Side-chain edits in a minibinder against a heavy-metal-associated domain

A small, largely polar surface poses a chemical problem for a binder, which must compete with water for charged and hydrogen-bonding groups while finding little hydrophobic area to bury. The site examined here, on a heavy-metal-associated domain-containing protein from Pseudomonadota, mixed acidic and basic side chains with serines, cysteines, a histidine and exposed loop backbone.

Target sequence: MIELQVSGMSCSHCVNAVTKSVQEVDHDATVDVDLSQQKVTVQTSAPVERIASAVEEAGYPVRSSHVM

Starting sequence of the 89-residue helical minibinder: SEEEIKEAAEAFVEAVEKGEADEDKAADILYKMVLDDLAAYYLRKAIYRAKLKEEGKERMKRIYEKALKKLEDEGLRKDVRSMIERLSQ

A model of the two together, with the target as the first chain:
């Protein structure tokens, strides 16, 4: 399980965009977006760096990442 | 189609980077793109991938600022302000 601290998630499109970008890396990933905490939690076997890069490419800077 | 939306976003960003876009018309196009989930998604990705030079960033920022003046939905306005902030970095 990967936890990302993200910025710029202001909500109209961001949940769908983050989910889509992560699932392009791992189609089977489960994505939870917490807008109030600016946090993305991902259940995936993909490497954290690939997940973080996907979220950043979707337009949301990743401030930190944590493997749980 | 989704592929057509992706290609349109890429072409839009390229035209802005090259200075070939009428900024008022580009603001109208961008306004329409931010209303649609897929178009907004591919617009953000195209901007990231283009690695805009400083002049391209300034053009894109001005275009976003023009579109912001037209938007009424607070969620969309916040999304656009976030992109303006990113283009300023």
């Amino acid at each position: 399980m990967i936890e990302l601290q993200v910025s710029g998630m202001s909500c109209s499109h961001c949940v769908n965009a983050v989910t889509k970008s992560v699932q392009e890396v791992d189609h089977d990933a489960t994505v939870d977006v917490d807008l109030s905490q600016q946090k993305v939690t991902v259940q995936t076997s993909a490497p954290v760096e690939r997940i973080a890069s996907a979220v950043e490419e979707a337009g949301y800077p990743v401030r930190s990442s944590h493997v749980m | 189609s989704e592929e057509e939306i992706k290609e349109a976003a890429e072409a839009f960003v390229e035209a802005v980077e090259k200075g070939e876009a009428d900024e008022d018309k580009a603001a109208d196009i961008l306004y329409k793109m931010v209303l649609d989930d897929l178009a907004a998604y591919y617009l953000r990705k195209a901007i990231y991938r283009a690695k805009l030079k400083e002049e391209g960033k300034e053009r894109m920022k001005r275009i976003y600022e023009k579109a912001l003046k037209k938007l009424e939905d607070e969620g969309l306005r916040k999304d656009v302000r976030s992109m303006i902030e990113r283009l300023s970095q």

All structures and effects on binding were computed, not measured, and reflect how a structure prediction model judged the interface. At each step a script edited the parent sequence, meaning the best design so far, and only favored variants were carried forward. Residues belong to the binder unless identified as the target's.

Step 1 combined Val34Gly and Tyr48Arg. The backbone of Val34, in helix 2, had hydrogen-bonded to target His13, and Tyr48, in helix 3, had rested against target Glu56 and Glu57. The calculation disfavored the pair. No reliable binding pose emerged, so a positive charge near the glutamates was apparently not enough, although glycine may also have loosened helix 2.

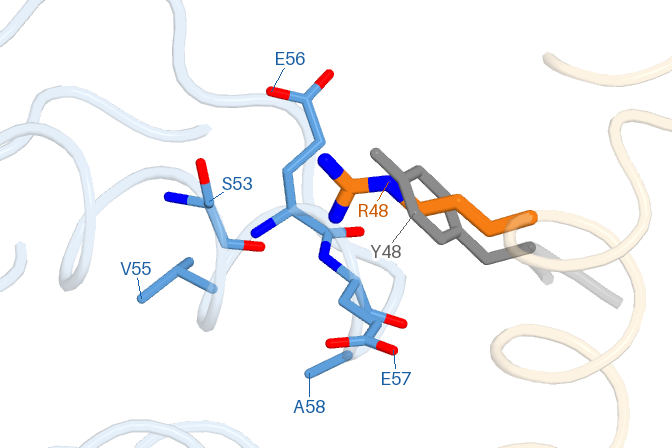
Tyr48Arg overlaid on the parent pose near target Glu56 and Glu57, with the old side chain gray, the new one orange and target residues blue. Only one of the repeated predictions is pictured each time, with dashes for its possible hydrogen bonds; the text counts only contacts that most of the models share.

Step 2 made Lys45Leu and Asp73Glu. Lys45, in helix 3, had formed a salt bridge with target Glu24 and lain against target Glu57, while loop residue Asp73 had grazed target Ser12. The edits were predicted to diminish binding. The variant could not be placed with confidence, possibly because leucine cannot complement the acidic surroundings.

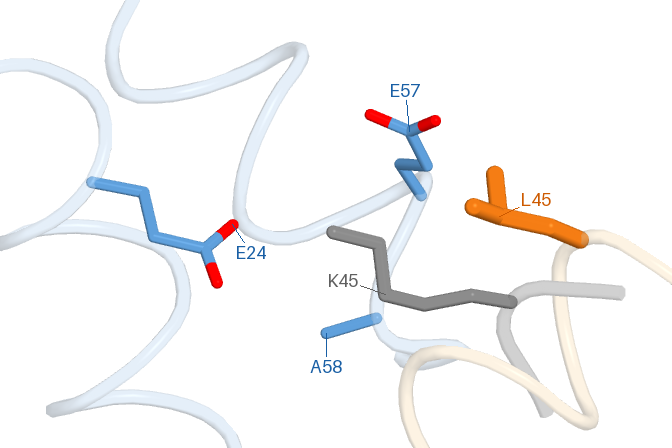
Lys45Leu overlaid on the parent pose, with target Glu24, Glu57 and Ala58.

Step 3 introduced Tyr48Lys and Asp79Ser. Tyr48 had contacted target Glu56 and Glu57, and Asp79, in helix 5, had hydrogen-bonded to target Ser10 through both backbone and side chain. The variant was expected to be a weaker binder. Its pose was uncertain, and the effects of the edits could not be separated.

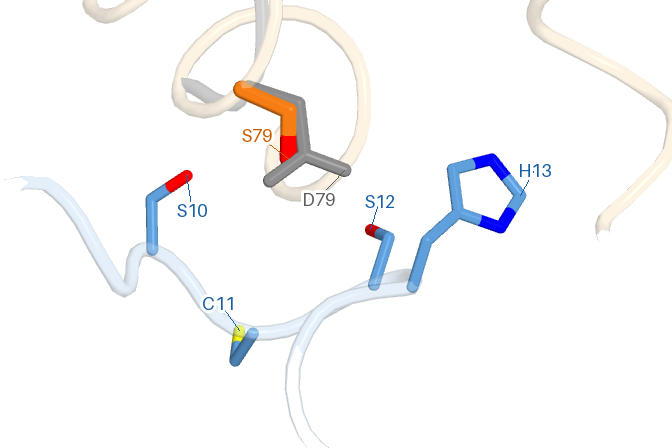
Asp79Ser overlaid on the parent pose, with target Ser10 through His13.

Step 4 comprised Asp37Ser, Lys51Gly, Asp79Ser and Ser82Asn. Asp37, in helix 3, had hydrogen-bonded to target His13 and Asn16, and Asp79 to target Ser10. Ser82, in helix 5, had brushed target Gly8, and loop residue Lys51 had no consistent contact. The set was predicted to be deleterious. No dependable complex resulted, perhaps partly because serine at position 37 had too little reach.

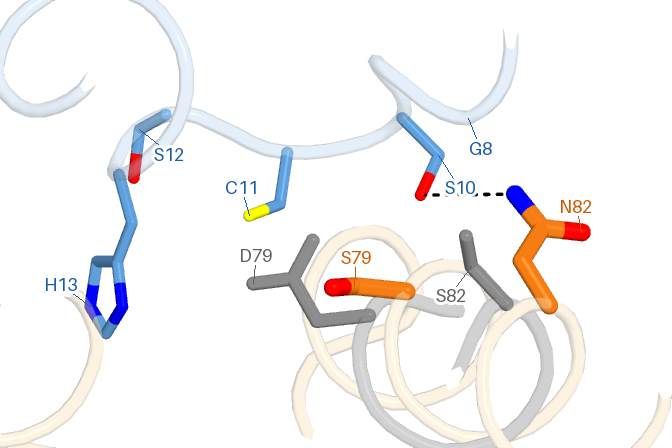
Asp79Ser and Ser82Asn beside target Gly8 and Ser10 through His13.

Step 5 paired Tyr48Lys with Leu76Thr. Tyr48 had lain against target Glu56 and Glu57, while Leu76, in helix 5, had contacted target His13 and made a backbone hydrogen bond to target Ser12. Binding was predicted to diminish. The pose was unresolved, and either the loss of nonpolar surface or threonine's poor fit in helices could have contributed.

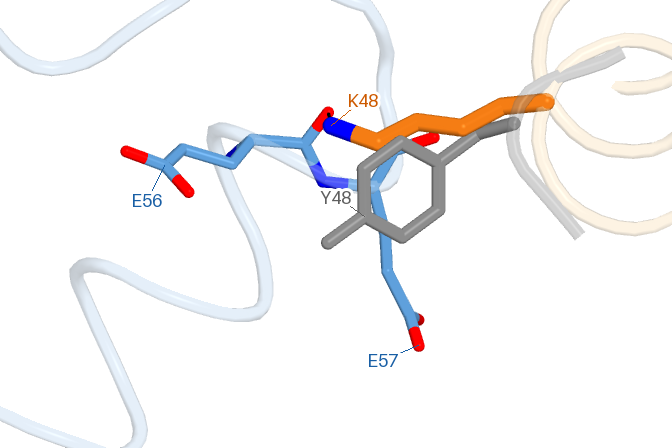
Tyr48Lys beside target Glu56 and Glu57.

Step 6 made Tyr48Val and Arg86Gln. Tyr48 had touched target Glu56 and Glu57, and Arg86, in helix 5, had hydrogen-bonded to the backbone of target Gly59 while resting on that residue and target Pro61. The calculation favored the variant, which became the parent sequence. Val48 still met target Glu57, and Gln86 kept the hydrogen bond and the proline contact. Asp37 gained packing against target His13, whereas Lys45 lost its packing and Arg49 its salt bridge with target Glu57. The smaller side chains may have let the helices settle differently, though neither edit was isolated.

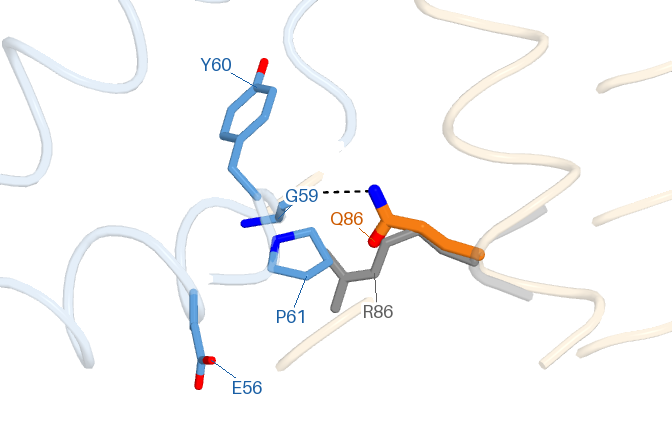
Arg86Gln beside target Glu56, Gly59, Tyr60 and Pro61.

Step 7 combined Lys45Tyr and Ser82Asn. In the new parent sequence, Lys45 had only skimmed target Glu24, Glu57 and Ala58, and Ser82 had hydrogen-bonded to the backbone of target Gly8. A much weaker binder was expected. No reliable pose was found, which may mean that the lysine's charge mattered even without close contact, or that asparagine suited helix 5 poorly.

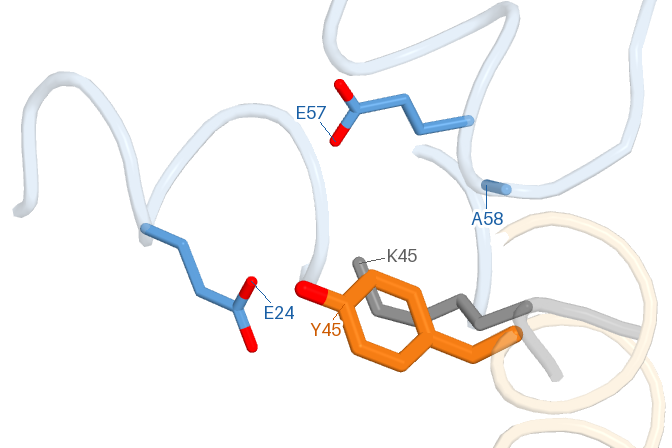
Lys45Tyr beside target Glu24, Glu57 and Ala58.

Step 8 introduced Glu2Arg and Asp37Thr. Glu2, in helix 1, had formed a salt bridge with target Lys20 while lying near the like charge of target Glu24. Asp37 had hydrogen-bonded to target His13 and Asn16 and leaned on the histidine. The calculation strongly disfavored the pair. The binder's placement became uncertain; arginine may have repelled the target lysine, and branched threonine may have strained helix 3.

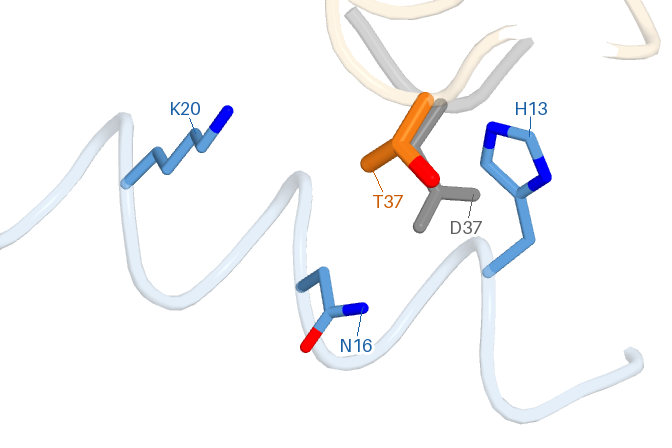
Asp37Thr beside target His13, Asn16 and Lys20.

Step 9 comprised Glu2Met, Ala40Ser, Leu76Val and Asp79Gly. Glu2 had paired with target Lys20, Ala40 in helix 3 had touched target His13, Leu76 had covered target Ser12 and His13, and Asp79 had hydrogen-bonded to target Ser10 and the backbone of target His13. The edits were predicted to diminish binding sharply. No pose could be trusted, plausibly because several side chains around the target histidine changed at once.

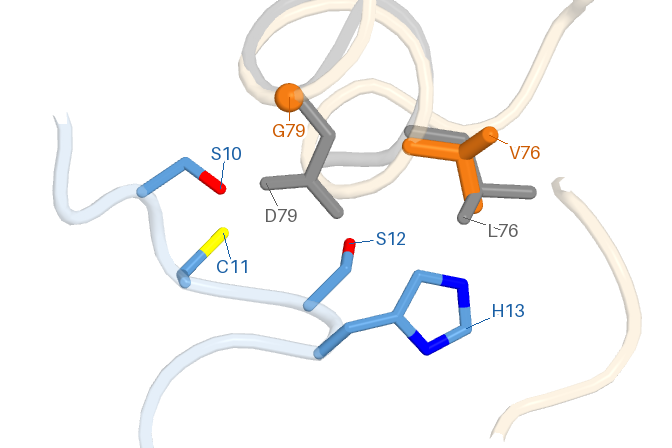
Asp79Gly and Leu76Val overlaid on the parent pose, with target Ser10 through His13.

Step 10 made Val34Ile, Leu35Asp, Ala40Leu and Arg44Leu. Val34, Ala40 and, marginally, Leu35 had contacted target His13. Arg44, in helix 3, had hydrogen-bonded to the backbone of target Gly59 and lain against target Tyr60. The set was predicted to be highly deleterious. The complex was poorly defined, with crowding at position 40 and loss of the arginine's hydrogen bond among the possible causes.

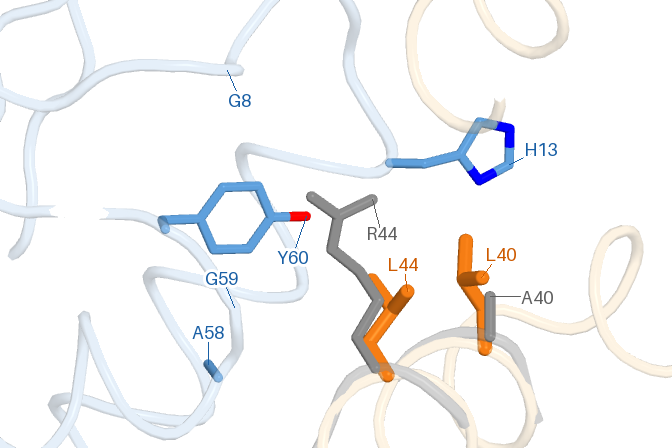
Arg44Leu and Ala40Leu beside target His13, Gly59 and Tyr60.

Step 11 paired Asp37Thr with Gln86Ser. Asp37 had hydrogen-bonded to target His13 and Asn16, and Gln86 had engaged target Gly59 and Pro61. This variant was expected to be a weaker binder. Thr37 only grazed the aspartate's former partners, Ser86 had no persistent contact, and Gly75 lost its backbone hydrogen bond to target Ser12. The short hydroxyl side chains probably could not span the same distances.

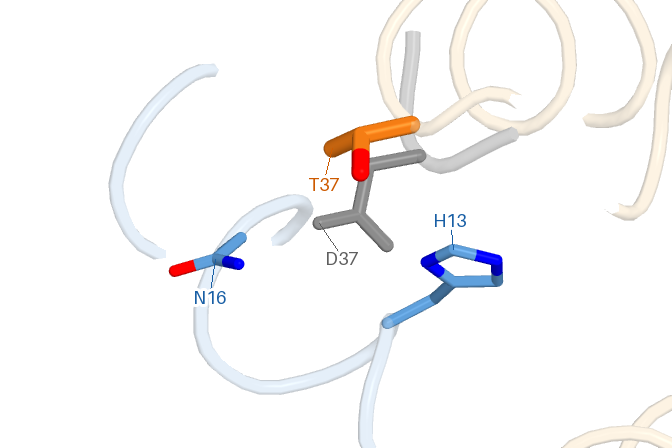
Asp37Thr beside target His13 and Asn16.

Step 12 comprised Lys6Arg, Glu54Arg, Lys78Leu and Asp79Ser. Lys6 in helix 1 and Glu54 in helix 4 had no consistent target contact, Lys78 in helix 5 had brushed target Ser10, and Asp79 had hydrogen-bonded to target Ser10 and His13. The edits were predicted to boost binding and were all carried forward. Arg6 and Arg54 stayed out of regular contact, Leu78 remained marginal, and Ser79 made a backbone hydrogen bond to target Ser10. Tyr41 gained packing with target Glu24, and Lys45 with target Ala58. However, Val34 lost its hydrogen bond to target His13, and Asp37 lost its packing there and its bond to target Asn16. These mixed changes did not clearly explain the gain.

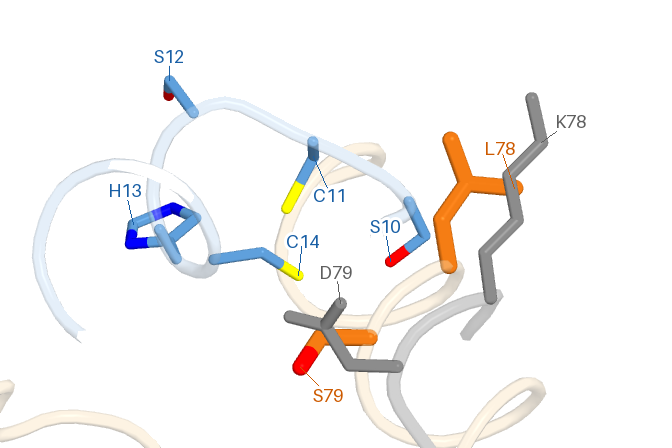
Asp79Ser and Lys78Leu beside target Ser10 through Cys14.

Step 13 introduced Leu38Ile, Val48Tyr, Lys70Glu and Leu78Lys. Leu38, in helix 3, had lightly touched target Lys20, Val48 had rested on target Glu57, Leu78 had skimmed target Ser10, and Lys70, in helix 4, had no lasting contact. The calculation strongly disfavored the set. Positions 38, 70 and 78 kept much the same relation to the target. Tyr48 reached target Glu56 and Glu57, and Arg49 regained its salt bridge to the latter, but Lys45 lost its packing with target Ala58. Added contact with these glutamates apparently did not ensure a better interface.

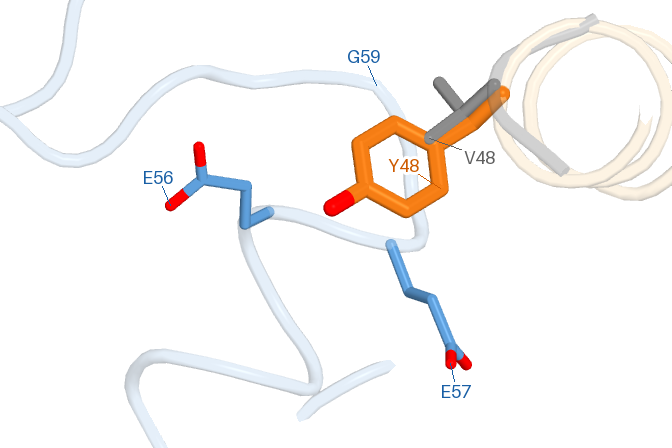
Val48Tyr beside target Glu56, Glu57 and Gly59.

Step 14 combined Tyr42Asp and Gln86Ser. Tyr42, in helix 3, had made glancing contact with target Lys20 and Glu24, and Gln86 had hydrogen-bonded to target Gly59 and touched target Pro61. Binding was predicted to diminish greatly. The variant had no dependable pose. Aspartate may have been repelled by the target glutamate, and serine was probably again too short.

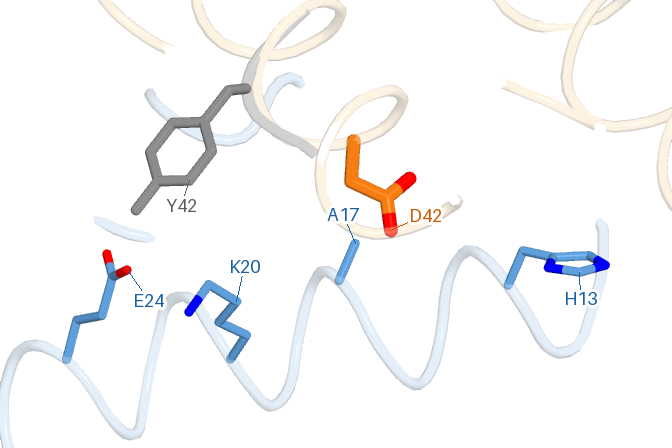
Tyr42Asp overlaid on the parent pose, with target His13, Ala17, Lys20 and Glu24.

Step 15 made Leu78Phe and Ser82Asn. Leu78 had grazed target Ser10, and Ser82 had hydrogen-bonded to the backbone of target Gly8. The result was expected to be a far weaker binder. Yet Phe78 settled against target Ser10, Asn82 kept the hydrogen bond, and Arg44 gained one to the backbone of target Ala58, although Lys45 lost its packing with that alanine. The contacts did not account for so large a decline.

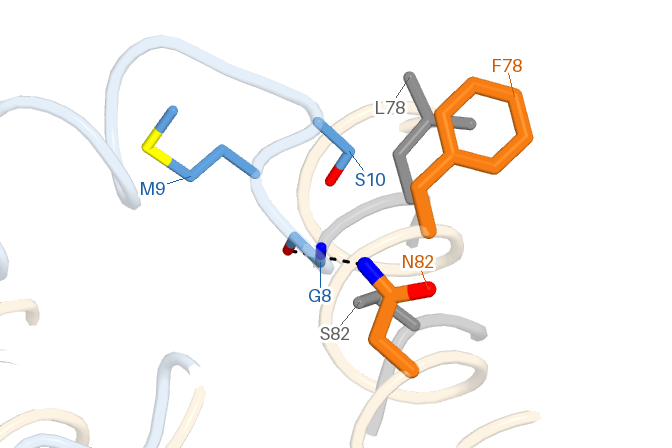
Ser82Asn and Leu78Phe beside target Gly8, Met9 and Ser10.

Step 16 paired Lys45Val with Gly75Met. Lys45 had lain against target Ala58, and Gly75, in helix 5, had just reached target Cys11 and His13. The pair was predicted to be strongly deleterious. No convincing pose remained. Removing the charge at position 45 may again have been costly, and methionine may have lacked room where glycine had fitted.

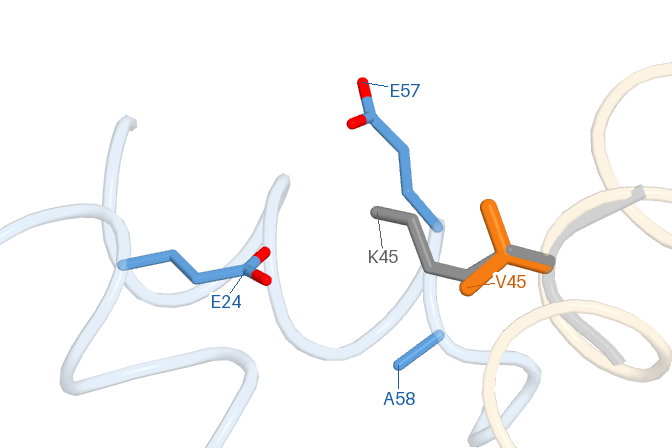
Lys45Val overlaid on the parent pose, with target Glu24, Glu57 and Ala58.

Step 17 introduced Asp37His and Ser79Tyr. Asp37 had hydrogen-bonded to target His13, and the Ser79 backbone to target Ser10. The edits were predicted to be beneficial, and both entered the parent sequence. His37 lay against target His13, Tyr79 spread across target Cys11, His13 and Cys14, and Val34 recovered its backbone hydrogen bond to the target histidine. Ring packing probably offered more here than hydrogen bonds that compete with water, although the credit could not be divided between the edits.

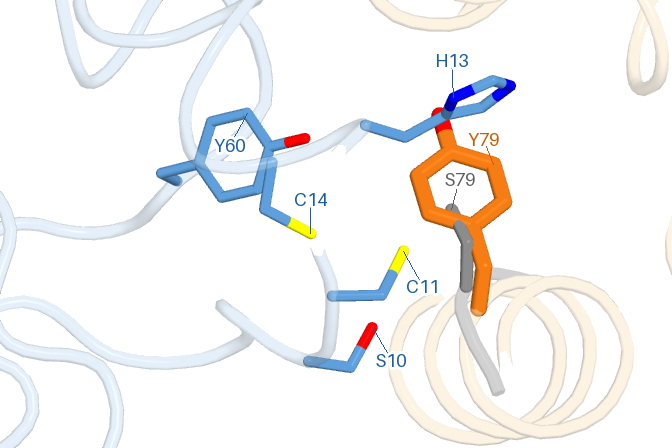
Ser79Tyr beside target Ser10, Cys11, His13, Cys14 and Tyr60.

Step 18 combined Tyr41Phe and Gln86Asn. Tyr41, in helix 3, had covered target Ala17, Lys20 and Ser21 and hydrogen-bonded to target Glu24, while Gln86 had bonded to the backbone of target Gly59. The calculation heavily disfavored these conservative edits. Phe41 retained only target Ala17 and Lys20, Asn86 scarcely reached target Gly59, and Tyr42 lost its packing with target Lys20. The missing hydroxyl and the shortened amide side chain each removed a hydrogen bond, and either loss or both may explain the decline.

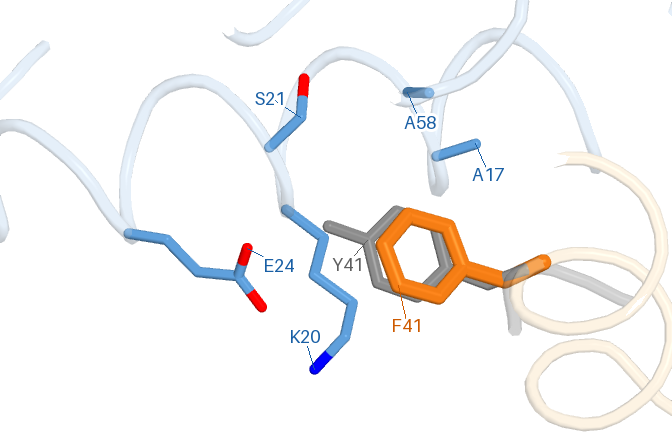
Tyr41Phe beside target Ala17, Lys20, Ser21 and Glu24.

Step 19 comprised Tyr41Phe, Arg44Glu, Val48Arg and Leu76Ala. Tyr41 had engaged target Ala17, Lys20, Ser21 and Glu24, and Arg44 had both packed against and hydrogen-bonded to target Gly59 and Tyr60. Val48 had brushed target Glu56, Glu57 and Gly59, and Leu76 had rested on target His13. A much weaker binder was expected. The variant could not be positioned reliably, perhaps because hydrogen-bond donors and nonpolar packing were removed together.

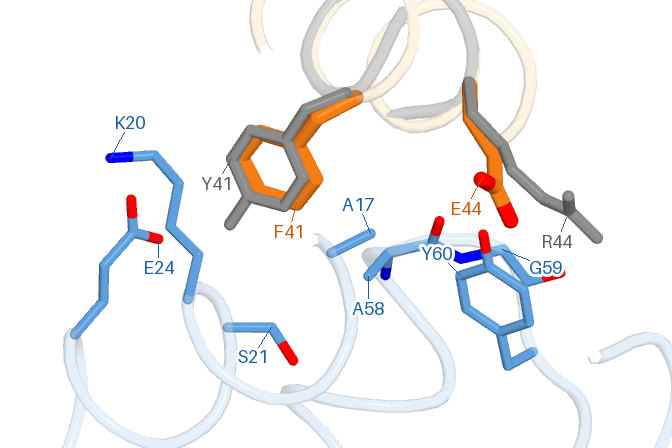
Tyr41Phe and Arg44Glu overlaid on the parent pose, with target Ala17, Lys20, Glu24, Gly59 and Tyr60.

The best design overall came from step 17: SEEEIREAAEAFVEAVEKGEADEDKAADILYKMVLDHLAAYYLRKAIVRAKLKREGKERMKRIYEKALKKLEDEGLRLYVRSMIEQLSQ

It differed from the start by Lys6Arg, Asp37His, Tyr48Val, Glu54Arg, Lys78Leu, Asp79Tyr and Arg86Gln. Its interface was modelled with confidence, and it was expected to be a far stronger binder than the starting design.

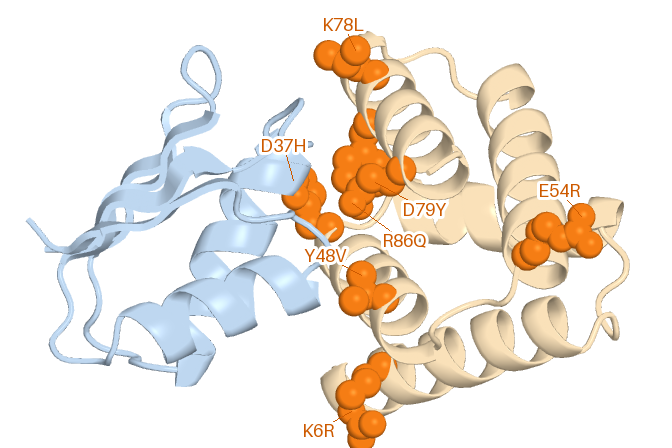
The whole final complex, with the target pale blue, the binder pale orange and side chains that differ from the start as orange spheres.

Taken together, the predictions favored a binder that surrounded target His13 with rings and nonpolar surface, supplied by His37, Leu76 and Tyr79 and supported by the Val34 backbone, with the tyrosine also covering target Cys11 and Cys14. Along the same target helix, they favored tyrosine at position 41, its ring over target Ala17, Lys20 and Ser21 and its hydroxyl bonded to target Glu24. Leu38 and Tyr42 flanked target Lys20, and acidic Glu2 paired with its charge. At the loop containing target Gly59 and Tyr60, the preference was for hydrogen-bond donors long enough to reach the backbone, namely Arg44 and Gln86. Lysine was preferred at position 45, beside target Ala58, and compact valine at position 48.

The predictions argued against uncharged replacements for Lys45, basic residues at position 48, serine or threonine at position 37, smaller residues at position 76, asparagine at position 82, and side chains shorter than glutamine at position 86. Every edit was made alongside others, so these preferences remain inferences that may depend on context, as with Asp79Ser, which appeared in both favored and disfavored variants.